# Antibody mutations against a FlgD/Vpr Ig-like domain

The target is a FlgD/Vpr Ig-like domain-containing protein from a Gemmatimonadota bacterium.

Target sequence: MHANAPNPFNAETIISFDLPDAGEARLAVFNLAGQQVAQLIDRPLDAGHHTYRWNARTDDGRPLATGVYLYRLEALGMIRSGKRLLLR

Starting antibody Fv, numbered sequentially along each chain: VH: QVQLVQSGAEVKKPGSSVKVSCRASGGTFNENAISWVRQAPGQGLEWMGGIIPVFGSTHYAQKFQGRVTITADASTSTAYMELSSLRSEDTAVYYCARSRDLDEDDGFSLLYLFAYWGQGTLVTVSS VL: AIRMTQSPSSVSASVGDRVTITCRASQSISSYLAWYQQKPGKAPKLLIYSASSLQSGVPSRFSGSGSGTDFTLTISSLQPEDFATYYCQQGYSYEVTFGPGTKVDIK

Predicted structure:
């Protein structure tokens, strides 16, 4: 049976998503306590496929510690979440 | 094992409110969406709304906007649904349901995939 | 809200039959579709998620296919325990909607 565990990354991770229409998009990263540690996207995006490389740093450039991080994408009346394990 | 245990059946008068609880055990609570889905006798499934406890974000079906309030208490791993201004048409079994865990490879998971269900709570609204 | 339809509304079938149920969304929902089985007096049970992925513990005779607006649930060889009502559900938008259900009865 597959155990539910996030995929680890060390330096970068790629976050990909599709938008069916153009619109405002917000992509943010949170720790497990619900505290926002980075805001990766907060702007209009075109319809289509989007790829973002995240370097595991806060908005002011500080590296994040080892741990599990949650991603939240808000766009077009949708909310999606993901999680990743960061290993340092 | 994730389990969802709901509060017991209720009989209510029109115009009153009902609050149903859903206690989660056996897994993480805070990061997983909990939704409320109802089913009137002989009818299909109807999503009412949901909450993602860690974010505090709630979403409601338009039909129930203004009448339903969904909350969560992480300290007790319990979600609540309160429905006000009850009518006879609100007679139904009310289910809580929790999403699958977020550990998928694709970056973003479908939050509203109901892998775990409570046993249901019958709410009867009689005049 | 995204409207979901299902066809047929009911089907009578025998043990061993191949049963196919279709679900259509009023707009593209990519692959954000789930299938549930519900027996009388019981909570729904998740069978298929993300259009085609089999939930753990679900027999391999169940399969799902499709993307966009048209989706199919197939039971390759119907068993006595498969007589139930089946619902599709989109989770593309925050306002989740279910199909009206398809009842599979013994012939």
């Amino acid at each position: 049976m597959h155990a539910n565990a996030p995929n680890p990354f060390n330096a970068e991770t790629i976050i990909s998503f599709d938008l069916p229409d153009a619109g405002e998009a917000r992509l943010a990263v949170f720790n497990l306590a619900g505290q926002q540690v980075a805001q990766l996207i907060d702007r209009p995006l075109d319809a289509g496929h989007h790829t973002y490389r995240w370097n595991a740093r806060t908005d002011d450039g500080r590296p994040l510690a080892t741990g599990v991080y949650l991603y939240r994408l808000e766009a077009l009346g949708m909310i999606r979440s993901g999680k990743r394990l960061l290993l340092r | 094992q994730v389990q969802l245990v709901q509060s017991g059946a209720e009989v209510k008068k029109p115009g009153s409110s009902v609050k149903v609880s859903c206690r989660a055990s056996g897994g993480t609570f805070n990061e997983n969406a909990i939704s409320w889905v109802r089913q009137a006798p002989g009818q299909g499934l109807e999503w009412m709304g949901g909450i993602i406890p860690v974010f505090g974000s709630t979403h409601y079906a338009q039909k129930f906007q203004g009448r339903v309030t969904i909350t969560a208490d992480a300290s007790t791993s319990t979600a609540y649904m309160e429905l006000s201004s009850l009518r006879s048409e609100d007679t139904a079994v009310y289910y809580c349901a929790r999403s699958r865990d977020l550990d998928e490879d694709d970056g973003f998971s479908l939050l509203y995939l109901f892998a775990y269900w409570g046993q249901g709570t019958l709410v009867t609204v009689s005049s | 809200a995204i409207r979901m339809t299902q066809s047929p509304s009911s089907v009578s079938a025998s043990v061993g039959d191949r049963v196919t149920i279709t679900c259509r969304a009023s707009q593209s929902i990519s692959s954000y579709l789930a299938w549930y089985q519900q027996k009388p007096g019981k909570a729904p049970k998740l069978l298929i998620y993300s259009a085609s992925s089999l939930q753990s513990g679900v027999p391999s005779r169940f399969s799902g296919s499709g993307s966009g607006t048209d989706f199919t649930l197939t039971i390759s060889s119907l068993q006595p325990e498969d007589f139930a009502t089946y619902y599709c559900q989109q989770g593309y938008s925050y306002e989740v909607t279910f199909g009206p259900g398809t009842k599979v009865d013994i012939k």

All structures and effects on binding described here come from comparing computed models, not from measurements.

## Candidate 1: heavy-chain L111R and light-chain Y92F

Under heavy-chain L111R and light-chain Y92F, predicted affinity stays about level with the starting design, our first reference. In CDR-H3, L111 packs against target I79, R80 and S81, while arginine keeps only R80 and S81. In CDR-L3, phenylalanine preserves the tyrosine's packing on target P20 and M78, though a hydrogen bond from its backbone to R80 disappears. These losses seem either cheap or offset, and the reference is unchanged.

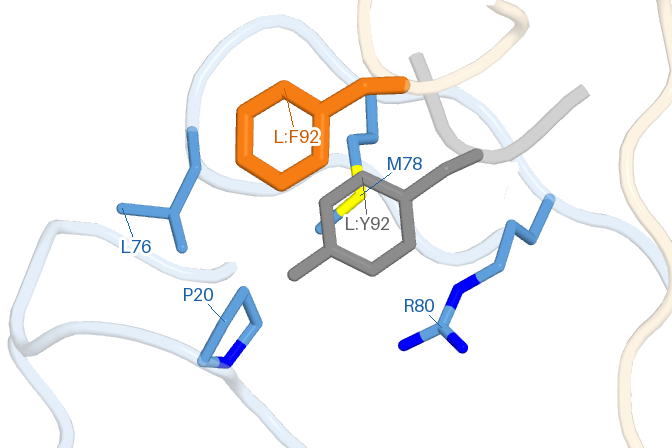
Light-chain Y92F near target P20, L76, M78 and R80, with the old side chain gray, the new one orange and target residues blue. Throughout, dashed lines are the polar contacts of just the one model drawn; the discussion ignores those that don't recur across predictions.

## Candidate 2: heavy-chain D103F

Introduced into CDR-H3, heavy-chain D103F gives a predicted affinity that is compromised. The aspartate only grazes target K83 and the N-terminal stretch from H2 to P6. With phenylalanine, the model cannot place the antibody reliably, so there are no new contacts to explain the loss. We keep D103.

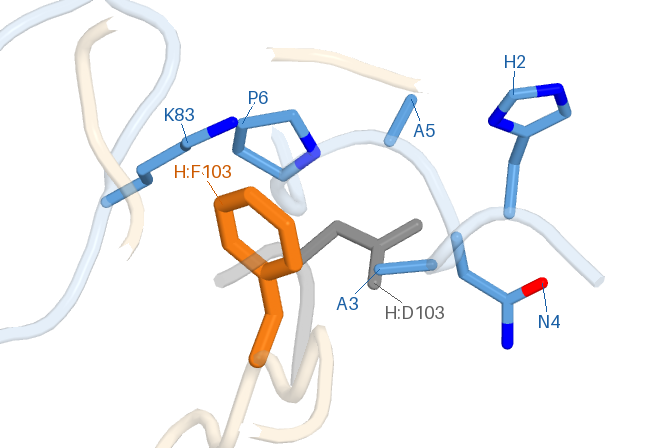
Heavy-chain D103F with target H2 through P6 and K83.

## Candidate 3: heavy-chain L111H

Predicted binding with heavy-chain L111H improves. Histidine retains the leucine's packing on target I79, R80 and S81 and adds a hydrogen bond to S81. Nearby, target R80 gains a hydrogen bond from light-chain Y32 and loses the one to the light-chain Y92 backbone. A ring that can both pack and hydrogen-bond plausibly suits this partly polar strand. This candidate becomes the reference.

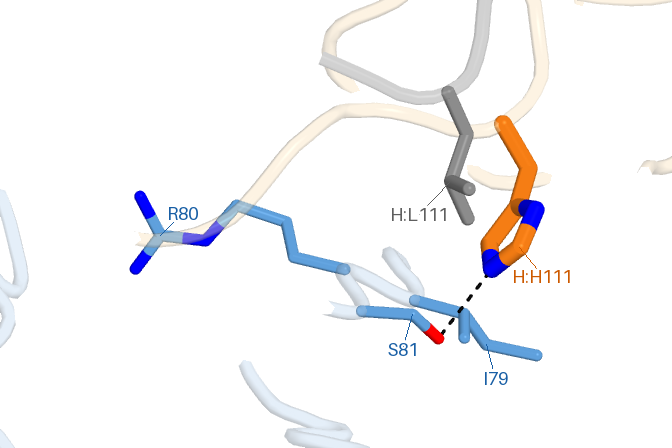
Heavy-chain L111H beside target I79, R80 and S81.

## Candidate 4: heavy-chain F55D

The heavy-chain F55D variant is predicted to bind the target far worse. In CDR-H2, F55 lies against target F30 and R72, where an aromatic ring can meet both another ring and the flat face of an arginine. The aspartate variant yields no trustworthy binding pose. A charge complementary to R72 appears to be no substitute for that packing, and F55 stays.

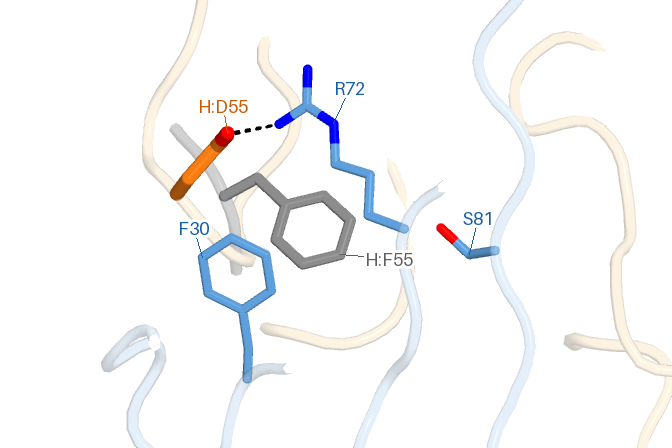
Heavy-chain F55D with target F30, R72 and S81.

## Candidate 5: heavy-chain E104I

Carrying heavy-chain E104I, the antibody forms a modelled interaction stronger than that of the reference. The glutamate in CDR-H3 merely brushes target N7, whereas isoleucine packs on target K83 and R84, whose long side chains offer hydrocarbon surface below their charged tips.

Its neighbours engage too: heavy-chain D105 makes a backbone-to-backbone hydrogen bond with K83, and the D106 backbone bonds to R84. The light-chain Y92 bond to R80 returns, while heavy-chain H111 loses touch with I79. Isoleucine may help by settling the loop along the target strand. This is the new reference.

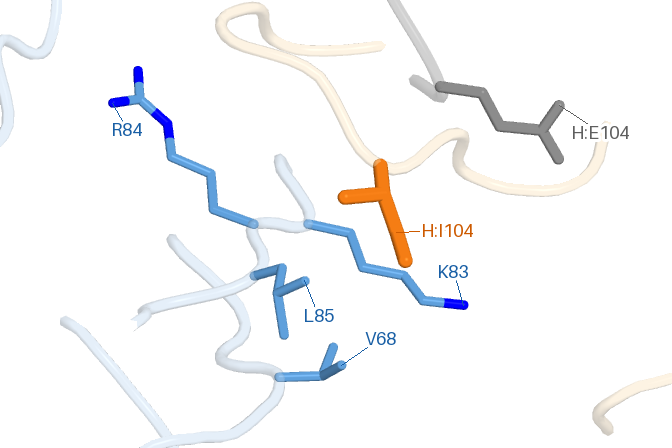
Heavy-chain E104I near target V68, K83, R84 and L85.

## Candidate 6: heavy-chain N30G and H111Y

The heavy-chain N30G and H111Y changes are predicted to hurt binding. N30, in CDR-H1, has only a glancing contact with target L32, and glycine has no lasting one. Tyrosine at 111 packs on target I79 but gives up the histidine's packing and hydrogen bond at S81. That is a plausible cost, although glycine could contribute by loosening its loop. Neither mutation is kept.

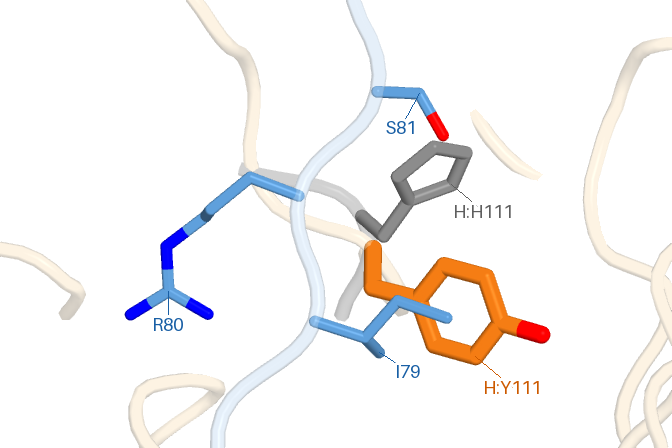
Heavy-chain H111Y beside target I79, R80 and S81.

## Candidate 7: heavy-chain F108Q and light-chain G91E

Under heavy-chain F108Q and light-chain G91E, computed affinity moves downward. F108 in CDR-H3 sits in a largely hydrophobic pocket formed by target I15, F17, L27, Y71, L73, R80 and S81. Polar glutamine only skims this site. In CDR-L3, E91 hydrogen-bonds through its backbone to target R80, which G91 hardly reaches, and heavy-chain I52 picks up target I79. The poorly filled pocket probably outweighs these gains, so the reference stands.

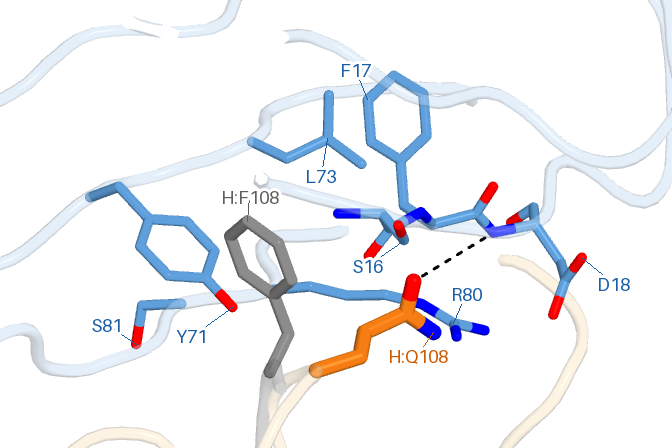
Heavy-chain F108Q among target S16, F17, D18, Y71, L73, R80 and S81.

## Candidate 8: light-chain G91N

Introduced alone, light-chain G91N gives a predicted affinity that is essentially conserved. The glycine's faint contact with target R80 gives way to no persistent contact at all. Heavy-chain H111 regains target I79, while light-chain Y92 loses its backbone bond to R80. Position 91 seems peripheral in this pose, and we retain glycine.

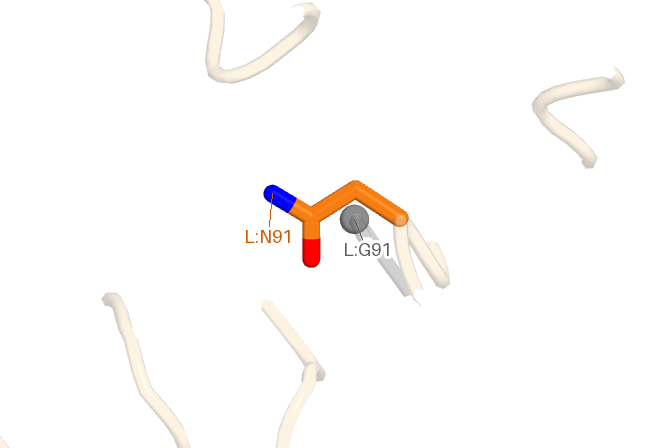
Light-chain G91N, with no target residue close enough to be drawn.

## Candidate 9: heavy-chain L102R

Modelled binding with heavy-chain L102R worsens. This CDR-H3 leucine packs on target S81 and K83. Arginine trades that packing for a hydrogen bond to S81, which heavy-chain F55 now also touches. Losing the contact with K83 while bringing a positive charge near it is the likely penalty. L102 remains.

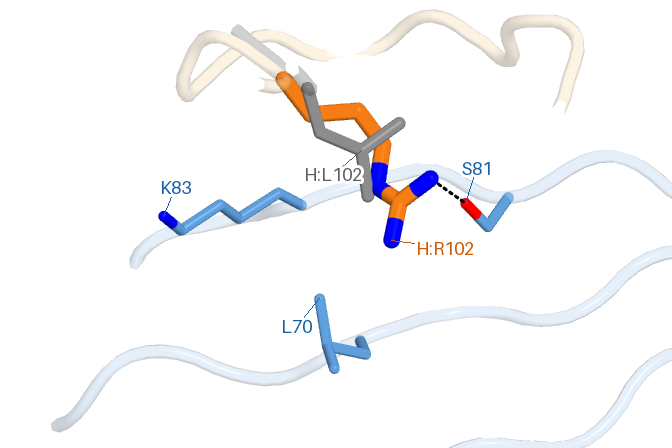
Heavy-chain L102R near target L70, S81 and K83.

## Candidate 10: light-chain Y94W

The light-chain Y94W variant is expected to bind the target about as well as the reference. Both aromatic residues at this CDR-L3 position rest on target G77 and share a backbone-to-backbone hydrogen bond with it. The larger ring finds no additional partner, and the mutation is not adopted.

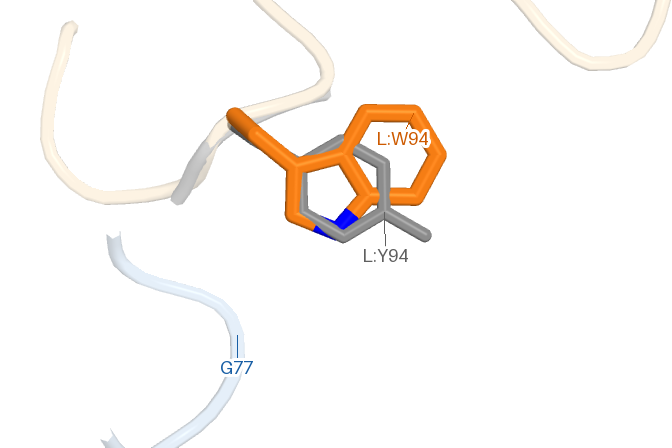
Light-chain Y94W beside target G77.

## Candidate 11: heavy-chain F55N and light-chain Y94W

Carrying heavy-chain F55N and light-chain Y94W, the antibody forms a predicted interaction far weaker than that of the reference. Before mutation, F55 covers target F30, L70 and R72, and Y94 meets G77. Afterwards, the model finds no dependable pose. Because Y94W alone is neutral, F55N is the probable cause. Asparagine is uncharged, which suggests that the earlier loss with aspartate also reflects the missing ring. We discard the pair.

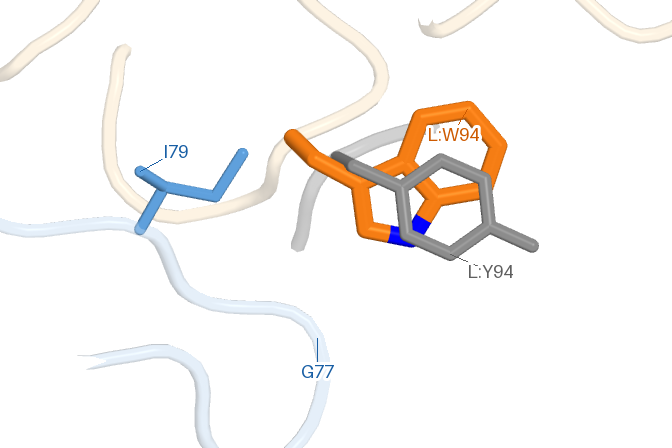
Light-chain Y94W with target G77 and I79.

## Candidate 12: heavy-chain S109T

The heavy-chain S109T change is computed to be neutral for binding. Serine and threonine at this CDR-H3 position make the same backbone-to-backbone hydrogen bond with target S81. Such a bond can survive a side-chain swap as long as the loop keeps its shape. The reference keeps serine.

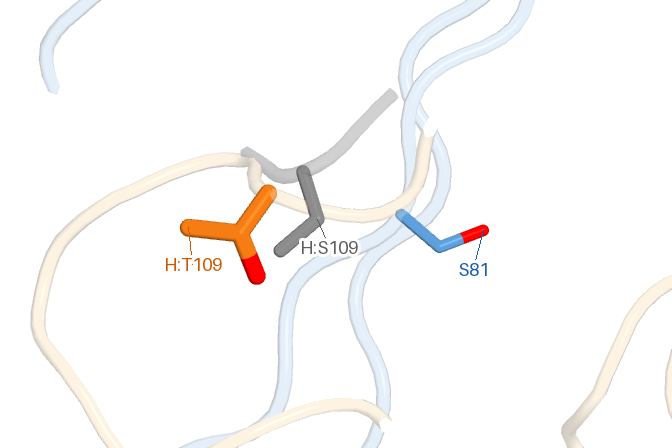
Heavy-chain S109T beside target S81.

## Candidate 13: heavy-chain S109Q and light-chain Y94K

Under heavy-chain S109Q and light-chain Y94K, predicted affinity moves upward. Glutamine simply maintains the backbone bond to target S81. Lysine keeps the tyrosine's contacts with target G77, extends the packing to M78 and I79, and forms a salt bridge with E74. Heavy-chain I52 also gains target I79, and F108 gains G82.

The long, positively charged lysine offers the clearer explanation, but neither mutation is tested alone. Both enter the reference.

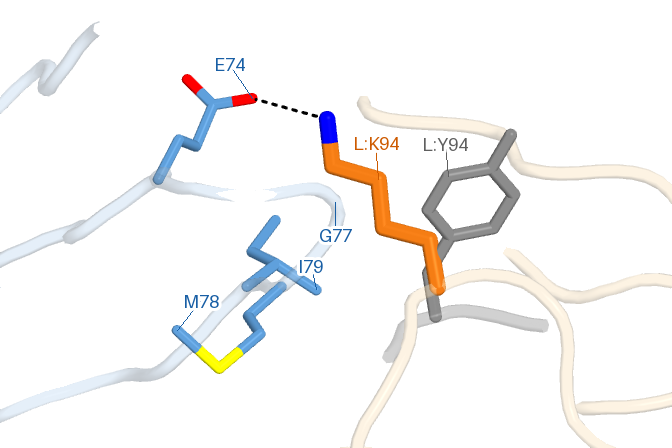
Light-chain Y94K with target E74, G77, M78 and I79.

## Candidate 14: heavy-chain F108W and Y112F

Introduced together into CDR-H3, heavy-chain F108W and Y112F give a modelled affinity that is compromised. Tryptophan keeps most of the pocket contacts and hydrogen-bonds to the backbone of target S16, but no longer packs on G82. Position 112 loses its slight contact with target I79, and heavy-chain F55 slips off L70. The bulkier ring may shift the fit, or the tyrosine hydroxyl may matter. Neither mutation goes forward.

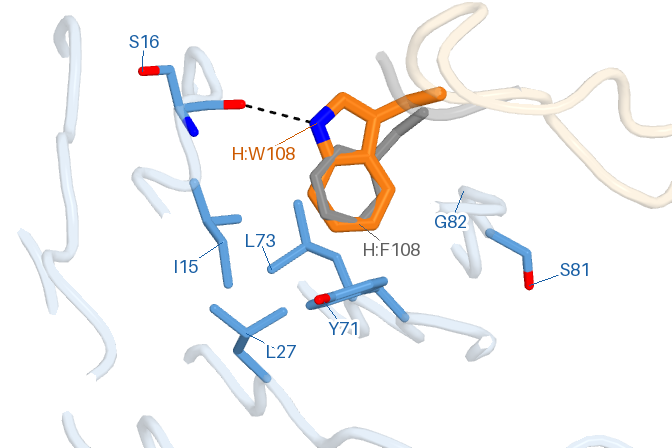
Heavy-chain F108W among target I15, S16, L27, Y71, L73, S81 and G82.

## Candidate 15: heavy-chain F108L

Predicted binding with heavy-chain F108L worsens sharply. Leucine still touches target F17, Y71, L73, R80 and S81, but loses I15, L27 and G82. Heavy-chain H59 also lets go of target I79. New contacts do not compensate, even though heavy-chain I104 reaches target V68 and D105 forms a salt bridge with R84. The pocket appears to need the size and shape of phenylalanine as well as its hydrophobicity, so F108 stays.

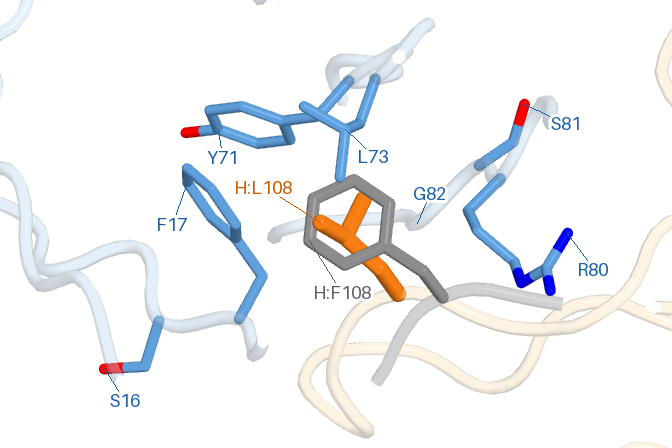
Heavy-chain F108L among target S16, F17, Y71, L73, R80, S81 and G82.

## Candidate 16: heavy-chain L102R and D103E

The variant with heavy-chain L102R and D103E is predicted to bind the target much worse. Arginine packs on target S81 and hydrogen-bonds to its side chain and backbone, but again abandons K83. Glutamate at 103, like aspartate, only grazes K83. Heavy-chain E31 loses target L70, and F108 loses G82. L102R is already unfavourable alone in an earlier reference, and the contacts do not clearly explain the larger drop here. The reference is unchanged.

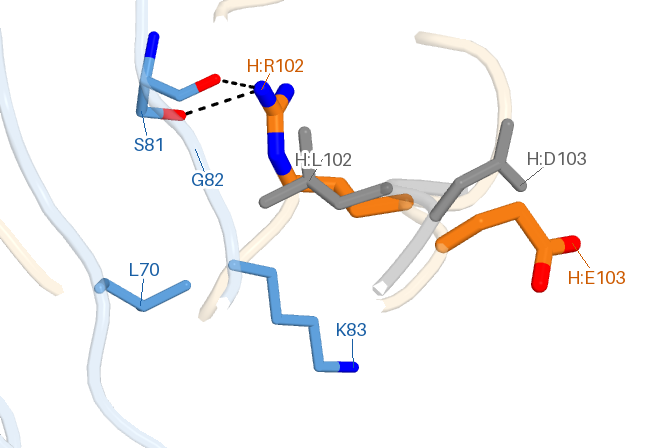
Heavy-chain L102R and D103E near target L70, S81, G82 and K83.

## Candidate 17: heavy-chain I104E and D106E

Carrying heavy-chain I104E and D106E, the antibody forms a computed interaction far weaker than that of the reference. Glutamate at 104 still packs on target K83 and R84 and also touches M1. However, the backbone bonds from position 106 to R84 and from D105 to K83 both vanish. Heavy-chain F55 loses target L70 and F108 loses G82, while light-chain Y92 gains P20.

This fits the idea that isoleucine holds the loop against the strand, though D106E may share the responsibility. We keep I104 and D106.

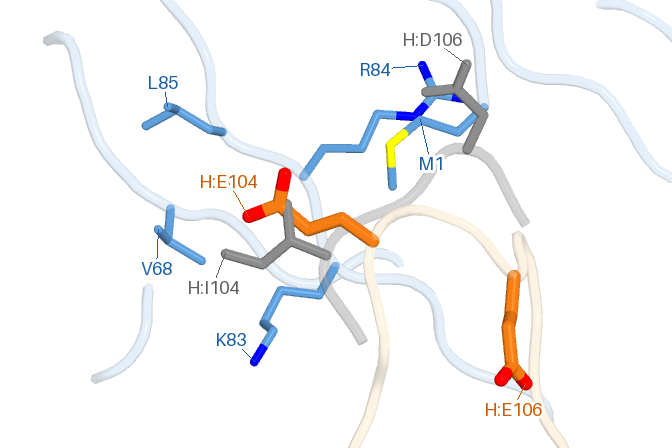
Heavy-chain I104E and D106E with target M1, V68, K83, R84 and L85.

## Candidate 18: heavy-chain L110D and light-chain Y92L

The heavy-chain L110D and light-chain Y92L changes are predicted to help binding. Aspartate in CDR-H3 packs on target R80 as leucine does, and its charge may complement the arginine, although no salt bridge is seen. Light-chain position 92 exchanges its packing on M78 and backbone bond to R80 for packing on target P20 and L76.

Heavy-chain H59 and Y112 now meet M78, and light-chain Y32 hydrogen-bonds to R80. H59 leaves I79, and light-chain K94 leaves G77. The gain cannot be assigned to either mutation alone, and both are kept.

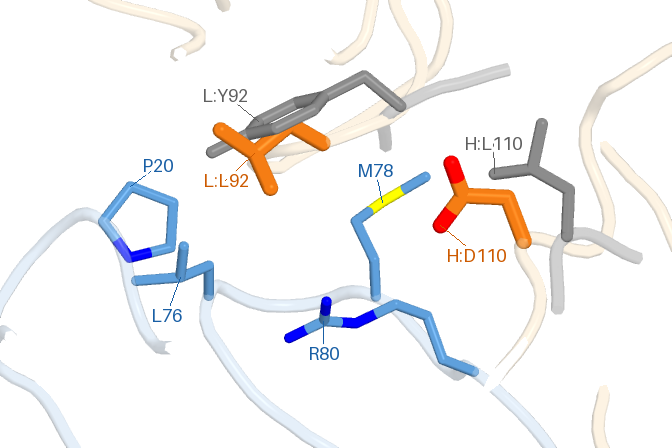
Light-chain Y92L and heavy-chain L110D with target P20, L76, M78 and R80.

## The resulting design

Candidate 18 is the best design overall, with a confidently modelled interface and much better predicted binding than the start. It carries heavy-chain E104I, S109Q, L110D and L111H, and light-chain Y92L and Y94K.

Final sequence: VH: QVQLVQSGAEVKKPGSSVKVSCRASGGTFNENAISWVRQAPGQGLEWMGGIIPVFGSTHYAQKFQGRVTITADASTSTAYMELSSLRSEDTAVYYCARSRDLDIDDGFQDHYLFAYWGQGTLVTVSS VL: AIRMTQSPSSVSASVGDRVTITCRASQSISSYLAWYQQKPGKAPKLLIYSASSLQSGVPSRFSGSGSGTDFTLTISSLQPEDFATYYCQQGLSKEVTFGPGTKVDIK

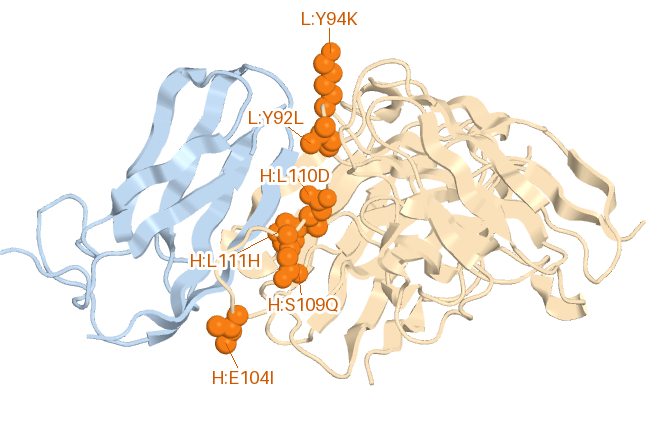
The whole final complex, with the target pale blue, the antibody pale orange and side chains that differ from the start shown as orange spheres.

## What this target wants from a binder

The predictions favor two phenylalanine anchors. Heavy-chain F108 fills the pocket around target I15, F17, L27, Y71 and L73, and heavy-chain F55 covers target F30, L70 and R72.

They also favor a CDR-H3 that follows the target strand from I79 to R84. Heavy-chain L102 and I104 supply aliphatic packing around K83, and H111 combines packing with a hydrogen bond to S81. Heavy-chain positions 105, 106 and 109 bond through their backbones, with 109 accepting serine, threonine or glutamine.

Around target L76 to R80, the models favor heavy-chain D110 with light-chain L92, and light-chain K94 with heavy-chain Q109, each supported only as a pair. In the final model K94 bonds to the L76 backbone and its salt bridge with E74 is not seen, so that bridge should not be treated as a requirement.

In the heavy chain, the predictions argue against small polar residues at 55, leucine at 108, arginine at 102, phenylalanine at 103 and a return to glutamate at 104. Glutamine and tryptophan at 108 and tyrosine at 111 are also doubtful, though each is tested only alongside another mutation. Above all, an added hydrogen bond or salt bridge does not appear to repay lost packing at the anchors.